Mutation trials of an antibody Fv against a bacterial cold shock domain

The target is a bacterial cold shock domain-containing protein.

Target sequence: MKKGVVKEYDSSKGFGFITGQNNEDYFVHVSGLRQHLQSRGLRAGQSVSFDVDFGMKGDKAINVKVD

Starting Fv, with VH and VL each numbered sequentially: VH: QVQLVQSGAEVKKPGSSVKVSCKASGGISRSYVISWVRQAPGQGLEWMGWILFFYGLTNYAQKFQGRVIITADESSNTAYMELNSLKSEDTAVYYCAKDLVEKASETSGRLLFIAGIWGQGTMVTVSS VL: DIVLTQTPLSLPVSLGDQASISCRSSQSFVDSDGINVVHWYLQKPGQSPKLLIYKNSKRHSGVPDRFSGSGSGTDFTLKISRVEAEDLGVYFCSQEDPSGSITFGAGTKLELK

In silico complex, binder last:
């Protein structure tokens, strides 16, 4: 898993961005959060661990957990 | 500076579909958002939906849910709006707009999408 | 569903007049820090809408300072300190609800007497 910090997360729209240790931003959709986080969402500044789903539309954070 | 150029006017029969294109020029960011808004002749503005261009996430107005499909093609910097099962009341000018993405407040996690730069509009006429 | 009620629907003016346009939202969103705001657009005859003011009071790039916006809760106002001929057209307010859906007001036509 990679580590990062939540940059922004909008619970009403169900998406946000995580800044990784490489200083790159990863898109996160609510479906990429671990199930117990999906109702709460994320908050800016939280430390998280995540896997990367590599895709043509840009890399996505999946399996996201709060550390 | 972003410019949005839309496809040309179309005349359609009831029951058919239309797909309007919206090509963007200029710089592209990862939070690139395109909204679609229509205006029937002599009427006000009606939001149809938005797309997060590079990630394909969409939100549709309830009125159009099930009839509208908004898509994006990264390779051509083009967004599309497809409206199915056309009726005469779908006769309108269809606009795309590039949205500003603004924090609602300094303490909120909410992002507002605000139609900032508008395309020239595409007239779609639905007549038998 | 949000309803945005604009008043007046038609506003006849002389050039140089001050103009004031109201937008009232059917809802104020409890615990929705910062979303009780509107955005204002001008659509000149034969043109696409153009953003004037966003988040109640922020002027978009290139908008003259004779345009100002204010409001809170459910009541919002756009003011033009001295109407010029280029200001004629239809003004729309818009608001985003908690679900992320966007609504426009019906418009206010600013026109010469």
């Amino acid at each position: 898993m990679k580590k990062g910090v939540v940059k922004e997360y909008d619970s009403s729209k169900g998406f946000g961005f995580i800044t990784g240790q490489n200083n790159e931003d990863y898109f996160v959709h609510v479906s990429g959060l671990r199930q117990h986080l999906q109702s709460r969402g994320l908050r800016a500044g939280q430390s998280v661990s995540f896997d990367v789903d590599f895709g043509m539309k840009g890399d996505k954070a999946i399996n996201v957990k709060v550390d | 500076q972003v410019q949005l150029v839309q496809s040309g006017a179309e005349v359609k029969k009831p029951g058919s579909s239309v797909k309007v294109s919206c090509k963007a020029s200029g710089g592209i960011s990862r939070s690139y958002v395109i909204s679609w808004v229509r205006q029937a002749p002599g009427q006000g503005l009606e939001w149809m939906g938005w797309i997060l261009f590079f990630y394909g996430l969409t939100n549709y107005a309830q009125k159009f849910q099930g009839r509208v499909i908004i898509t994006a093609d990264e390779s051509s910097n083009t967004a599309y709006m497809e409206l199915n099962s056309l009726k005469s009341e779908d006769t309108a000018v269809y606009y795309c707009a590039k949205d500003l993405v603004e924090k609602a407040s300094e303490t909120s996690g909410r992002l507002l999408f605000i139609a900032g730069i508008w395309g020239q509009g595409t007239m779609v006429t639905v007549s038998s | 569903d949000i309803v945005l009620t604009q008043t007046p629907l038609s506003l006849p003016v002389s050039l140089g007049d001050q103009a004031s346009i109201s937008c009232r939202s059917s809802q104020s969103f409890v615990d929705s820090d910062g979303i009780n705001v509107v955005h204002w657009y001008l659509q000149k005859p034969g043109q696409s809408p153009k953003l004037l003011i966003y988040k109640n009071s922020k002027r978009h790039s290139g908008v003259p300072d004779r345009f100002s916006g204010s409001g809170s809760g459910t009541d919002f106002t756009l003011k033009i300190s001295r109407v010029e001929a280029e200001d004629l057209g239809v003004y729309f307010c818009s608001q985003e609800d908690p679900s992320g859906s966007i609504t426009f007001g019906a418009g206010t036509k600013l026109e010469l007497k």

All structures here are modelled, and every effect on binding is a prediction rather than a measurement.

Trial 1. VH Phe113→Tyr adds a hydroxyl to a CDR-H3 ring that rests against target Lys13 and Phe15. The mutation is predicted to impair binding, so the starting design remains the baseline. Tyrosine keeps both contacts, but nearby VH Leu111 loses its packing on target Phe15. The hydroxyl may disturb the fit of the loop around that ring.

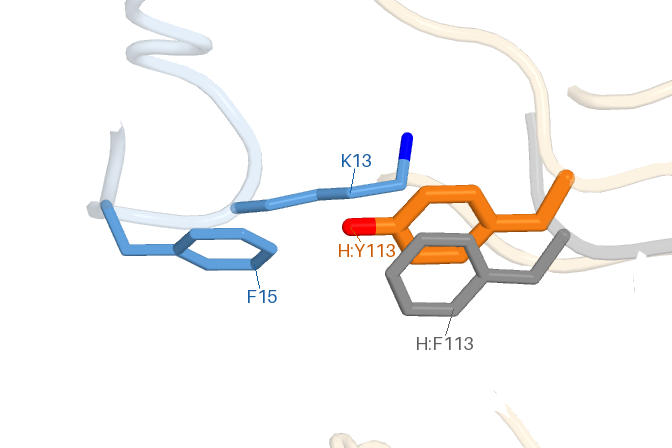
VH Phe113→Tyr beside target Lys13 and Phe15, with the old side chain in gray, the new one in orange and target residues in blue. Throughout, dashed lines are the polar contacts of just the one model drawn; some don't hold up in repeat predictions, and the text doesn't count them.

Trial 2. VH Arg110→Gln replaces a CDR-H3 residue that hydrogen-bonds to target Ser12 but lies near the like charge of target Lys13. Predicted affinity is lower, and the baseline stands. Glutamine only grazes target Asp10 and Lys13, while VH Phe54 gains packing on target Lys57. Losing the hydrogen bond probably costs more than relieving the repulsion returns.

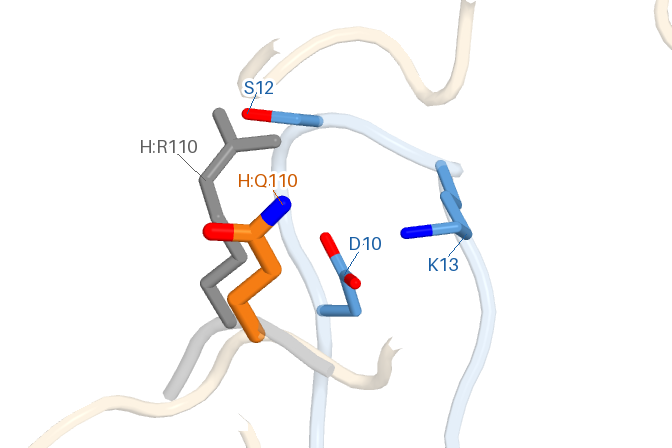
VH Arg110→Gln with target Asp10, Ser12 and Lys13.

Trial 3. VH Arg30→Lys and Ser31→Arg in CDR-H1 are combined with Glu106→Pro in CDR-H3. Of the old residues, only Arg30 has a steady contact, a hydrogen bond to the backbone of target Asp25. The modelled interaction gets stronger, and all three mutations enter the baseline. VH Lys30 preserves that bond. VH Arg31 forms a salt bridge with target Glu8 and packs on Phe17, despite the nearby positive charge of Lys7. VH Pro106 makes no lasting contact, and VH Phe54 gains packing on target Lys57. Arg31 is a plausible contributor, since its long, charged side chain suits an acid beside an aromatic ring, but its share is not isolated.

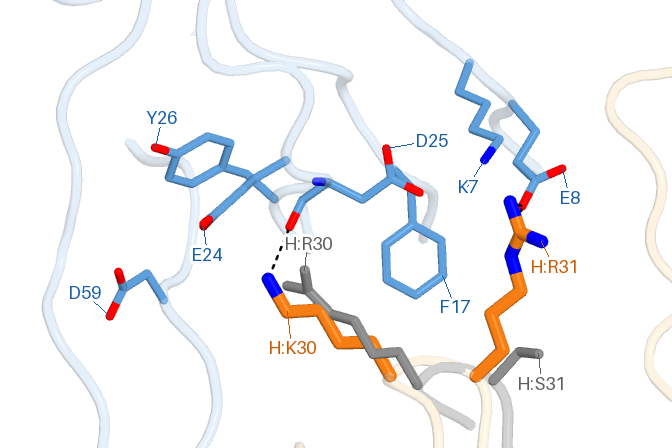
VH Arg30→Lys and Ser31→Arg among target residues including Lys7, Glu8, Phe17 and Asp25.

Trial 4. VH Leu52→Gly and Leu57→Ile in CDR-H2 accompany Phe113→Tyr. All three old side chains touch target Phe15; Leu52 also meets Phe27, Leu57 meets His29, and Phe113 meets Lys13. The variant is far inferior by the score and is dropped. Its position on the target cannot be modelled reliably, so new contacts are unknown. Altering so much of the nonpolar cover over target Phe15 is a likely cause.

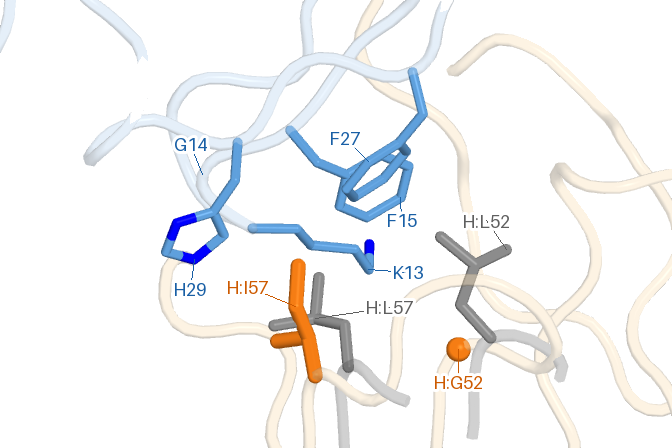
VH Leu57→Ile and Leu52→Gly near target Phe15, Phe27 and His29.

Trial 5. VH Arg31→Ser, Leu57→Ile and Gly109→Asn are made together. Arg31 engages target Glu8 and Phe17, Leu57 lies on Phe15 and His29, and Gly109 in CDR-H3 brushes Tyr9 and Asp10. Predicted affinity is much lower, leaving the baseline unchanged. VH Ser31 still touches target Phe17 but has no salt bridge, VH Ile57 trades Phe15 for Phe27, and VH Asn109 remains peripheral. VH Lys30, Tyr55 and Glu74 also lose contacts, although VL Pro98 gains a backbone hydrogen bond to target Ser12. The penalty probably reflects several losses together.

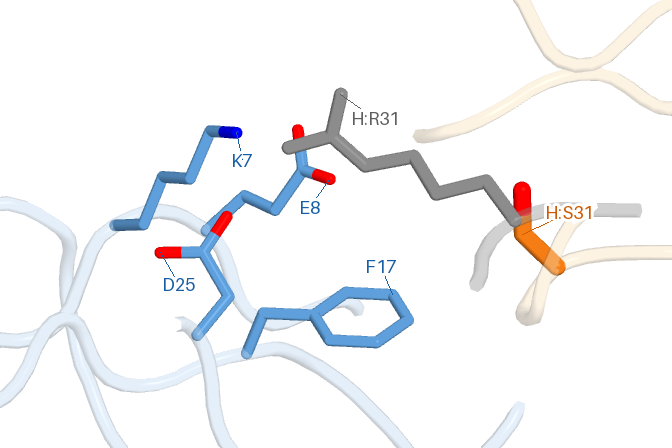
VH Arg31→Ser with target Lys7, Glu8, Phe17 and Asp25.

Trial 6. VH Leu57→Phe enlarges the side chain that sits against target Phe15 and His29. The modelled interaction gets weaker, and leucine is retained. The new ring keeps target His29 but contacts Phe27 instead of Phe15. VH Phe54 gains target Gly58, while framework VH Glu74 loses target Lys57. Isoleucine showed the same switch of partners, suggesting that leucine's shape matters for reaching Phe15.

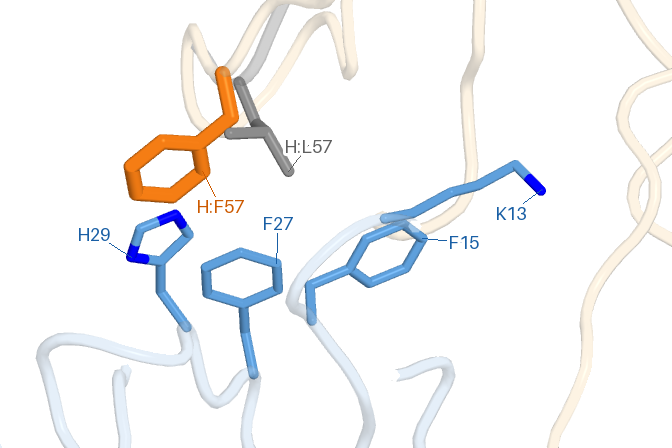
VH Leu57→Phe with target Lys13, Phe15, Phe27 and His29.

Trial 7. The mutations are VH Arg31→Trp, Tyr55→Phe and Leu57→Lys. In the baseline, Arg31 contacts target Glu8 and Phe17, Tyr55 in CDR-H2 covers Phe17, Phe27 and Gly58, and Leu57 covers Phe15 and His29. The set is predicted to impair binding severely and is discarded. VH Trp31 packs on target Phe17 and Phe27, VH Phe55 moves to His29, and VH Lys57 scarcely reaches Lys13 and His29. New CDR-H3 contacts with target Glu8 and Asp10 appear. The Fv seems to shift, giving up a salt bridge and much of its original CDR-H2 packing.

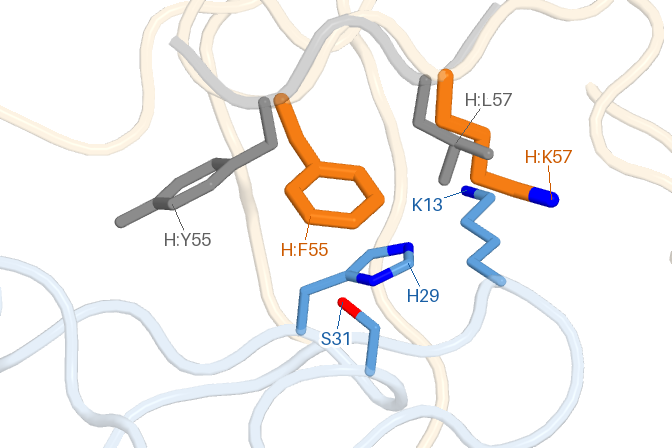
VH Tyr55→Phe and Leu57→Lys near target Lys13, His29 and Ser31, with the old binder superposed on the new pose.

Trial 8. VH Trp50→Leu shrinks a CDR-H2 residue that lies against target Lys13. This variant is inferior by the score, so tryptophan stays. Leucine has no steady contact, probably because it lacks the indole's reach and broad face for the lysine chain. VH Lys30 loses its hydrogen bond, and VH Arg110 loses a salt bridge that it makes with target Asp10 in the baseline. VL Pro98 gains a backbone hydrogen bond to target Ser12.

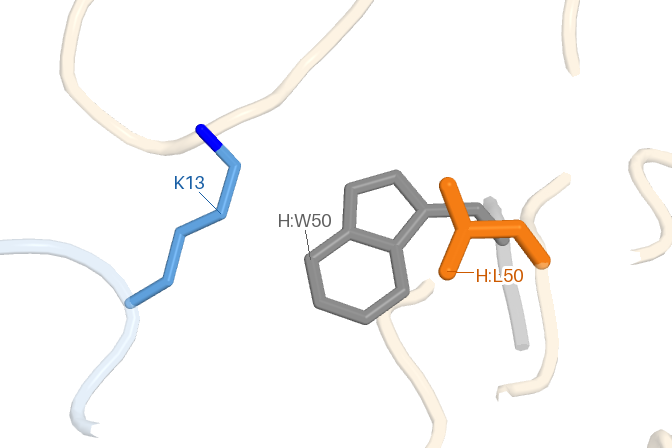
VH Trp50→Leu beside target Lys13.

Trial 9. VH Tyr55→Met exchanges the ring spanning target Phe17, Phe27 and Gly58 for a flexible chain. The modelled interaction gets much weaker, and the baseline is kept. Methionine touches only target Phe27. Nonpolar character alone appears insufficient where a broad, rigid ring can bridge several residues.

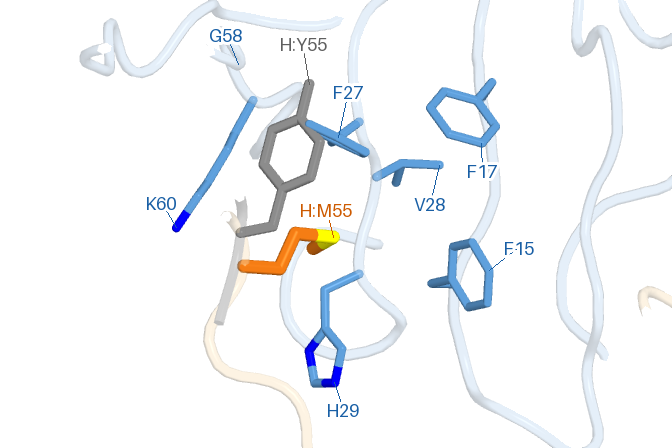
VH Tyr55→Met among target residues including Phe17, Phe27, Gly58 and Lys60.

Trial 10. VH Lys30→Phe alters the residue that hydrogen-bonds to the backbone of target Asp25. Predicted affinity is lower, and lysine remains. Phenylalanine has no side-chain donor and makes only a glancing contact with target Phe17. This acidic edge of the site probably prefers a positively charged donor.

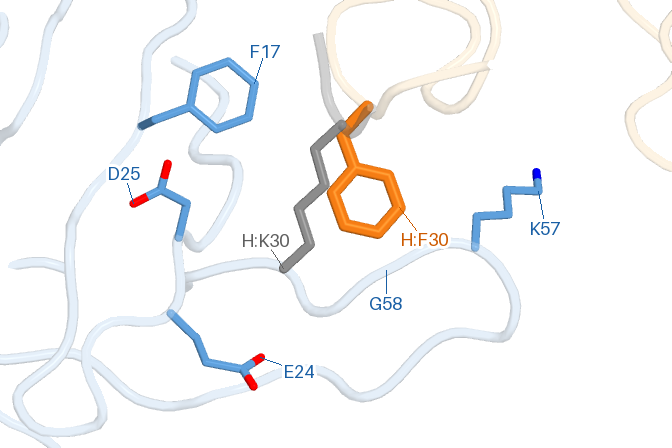
VH Lys30→Phe near target Phe17, Glu24 and Asp25.

Trial 11. VH Lys30→Asn, Trp50→Met and Leu52→Glu change residues that contact, respectively, the target's Asp25 backbone, Lys13, and the Phe15 and Phe27 rings. The combination is far inferior by the score and is not carried forward. No dependable binding arrangement emerges. A carboxylate against two phenyl rings is likely to be costly, but positions 30 and 50 have each proved sensitive alone, so the cause remains uncertain.

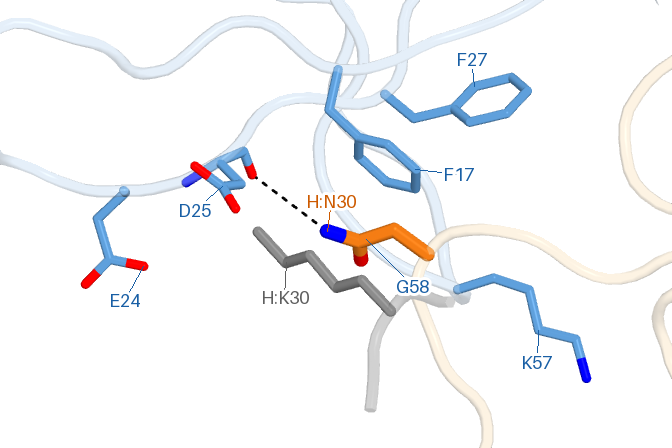
VH Lys30→Asn near target Phe17, Glu24 and Asp25.

Trial 12. VH Tyr55→Ser keeps a hydroxyl but removes the ring that contacts target Phe17, Phe27 and Gly58. The mutation is predicted to impair binding greatly, and the baseline holds. Serine retains only target Phe27, and VH Arg110 loses its salt bridge with target Asp10. As with methionine, the loss of broad packing is the likely explanation.

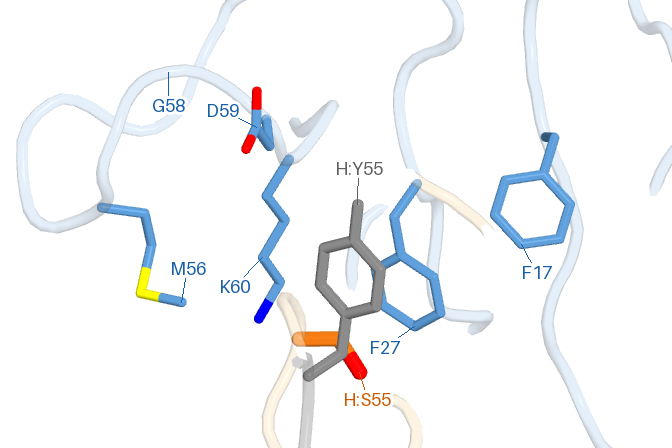
VH Tyr55→Ser among target residues including Phe17, Phe27, Gly58 and Lys60.

Trial 13. VH Val101→Met lengthens a CDR-H3 side chain that has no steady contact with the target. The mutation is predicted to improve binding and joins the baseline. Methionine packs on target Phe15 and Phe17, probably because its flexible, sulfur-containing chain reaches rings that valine cannot. VH Tyr55 gives up target Phe17 and now lies against Phe27, Gly58 and Lys60.

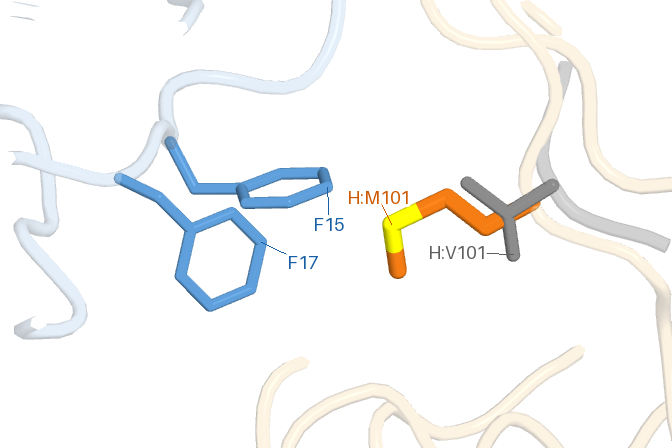
VH Val101→Met with target Phe15 and Phe17.

Trial 14. VH Tyr55→Arg is combined with Leu111→Ile and Phe113→Leu. Tyr55 contacts target Phe27, Gly58 and Lys60, and Phe113 contacts Lys13 and Phe15. Leu111 packs on target Glu8, Asp10 and Phe15, with backbone hydrogen bonds to Asp10 and Lys13. Predicted affinity is far lower, so none is adopted. VH Ile111 preserves leucine's contacts, but VH Leu113 loses target Phe15, and VH Arg55 keeps only its Phe27 packing while bringing positive charge near Lys60. VH Lys30 loses its hydrogen bond, whereas VH Lys103 and Gly109 gain bonds to the target backbone. Lost aromatic packing and added repulsion may both contribute.

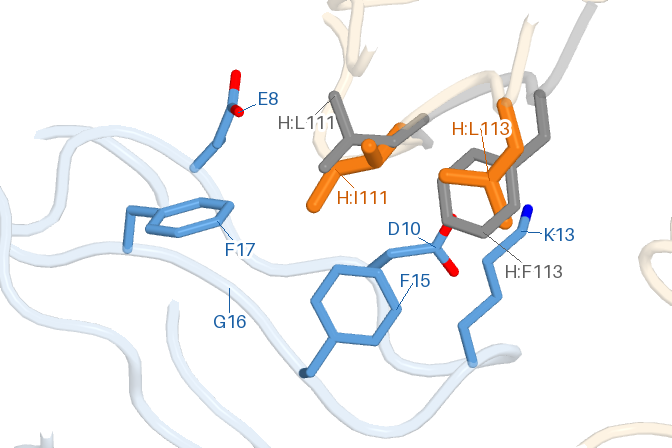
VH Leu111→Ile and Phe113→Leu near target Glu8, Asp10, Lys13 and Phe15.

Trial 15. VH Tyr55→Arg, Leu57→Gln and Arg110→Glu are introduced together. Tyr55 packs on target Phe27, Gly58 and Lys60, Leu57 packs on Phe15 and His29, and Arg110 bonds to Asp10 and Ser12 near Lys13. The modelled interaction gets far weaker, and the baseline is unchanged. The placement of the Fv is too uncertain to assign contacts. Polar replacements over the aromatic patch, and an acid facing target Asp10, could each be unfavorable.

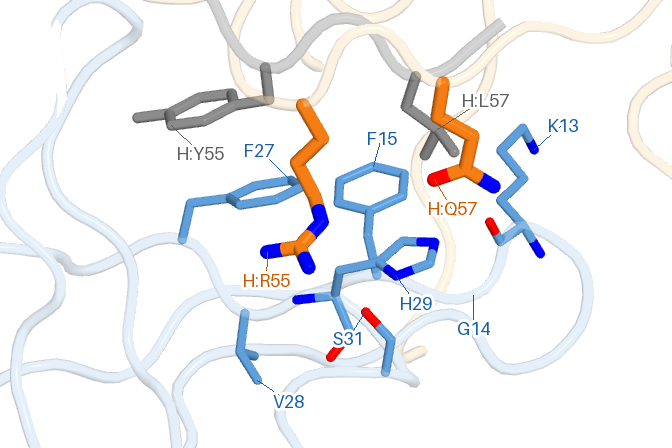
VH Tyr55→Arg and Leu57→Gln near target Phe15, Phe27 and His29, with the variant superposed on the earlier design's pose.

The best design is the baseline from trial 13, carrying VH Arg30→Lys, Ser31→Arg, Val101→Met and Glu106→Pro. Its predicted affinity is much higher than that of the starting Fv, and its interface is modelled with moderate confidence.

Final Fv: VH: QVQLVQSGAEVKKPGSSVKVSCKASGGISKRYVISWVRQAPGQGLEWMGWILFFYGLTNYAQKFQGRVIITADESSNTAYMELNSLKSEDTAVYYCAKDLMEKASPTSGRLLFIAGIWGQGTMVTVSS VL: DIVLTQTPLSLPVSLGDQASISCRSSQSFVDSDGINVVHWYLQKPGQSPKLLIYKNSKRHSGVPDRFSGSGSGTDFTLKISRVEAEDLGVYFCSQEDPSGSITFGAGTKLELK

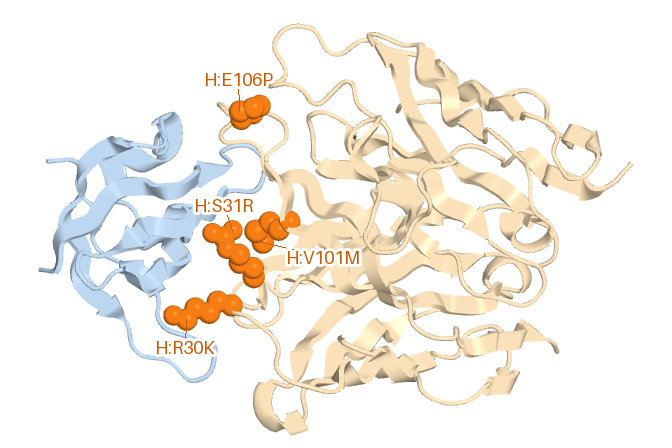
The final complex, with the target in pale blue, the binder in pale orange and side chains that differ from the start as orange spheres.

The predictions favor close nonpolar packing over the target's strand residues Phe15, Phe17, Phe27 and His29. This comes from leucines at VH 52, 57 and 111, tyrosine at VH 55, methionine at VH 101 and phenylalanine at VH 113, although Leu52 and Leu111 were never changed alone. Around this patch, they favor long, positive side chains facing the target's acids: in the final model VH Lys30 pairs with Glu24 and the Asp25 backbone, VH Arg31 with Glu8 and Asp25, and VH Arg110 with Asp10 and Ser12. Target Lys13 is held by the broad ring of VH Trp50 and a salt bridge from VL Glu96. The predictions argue against removing the rings at VH 50 and 55, replacing the basic residues at VH 30 and 110 with neutral ones, and adding bulk at VH 57 or a hydroxyl at VH 113.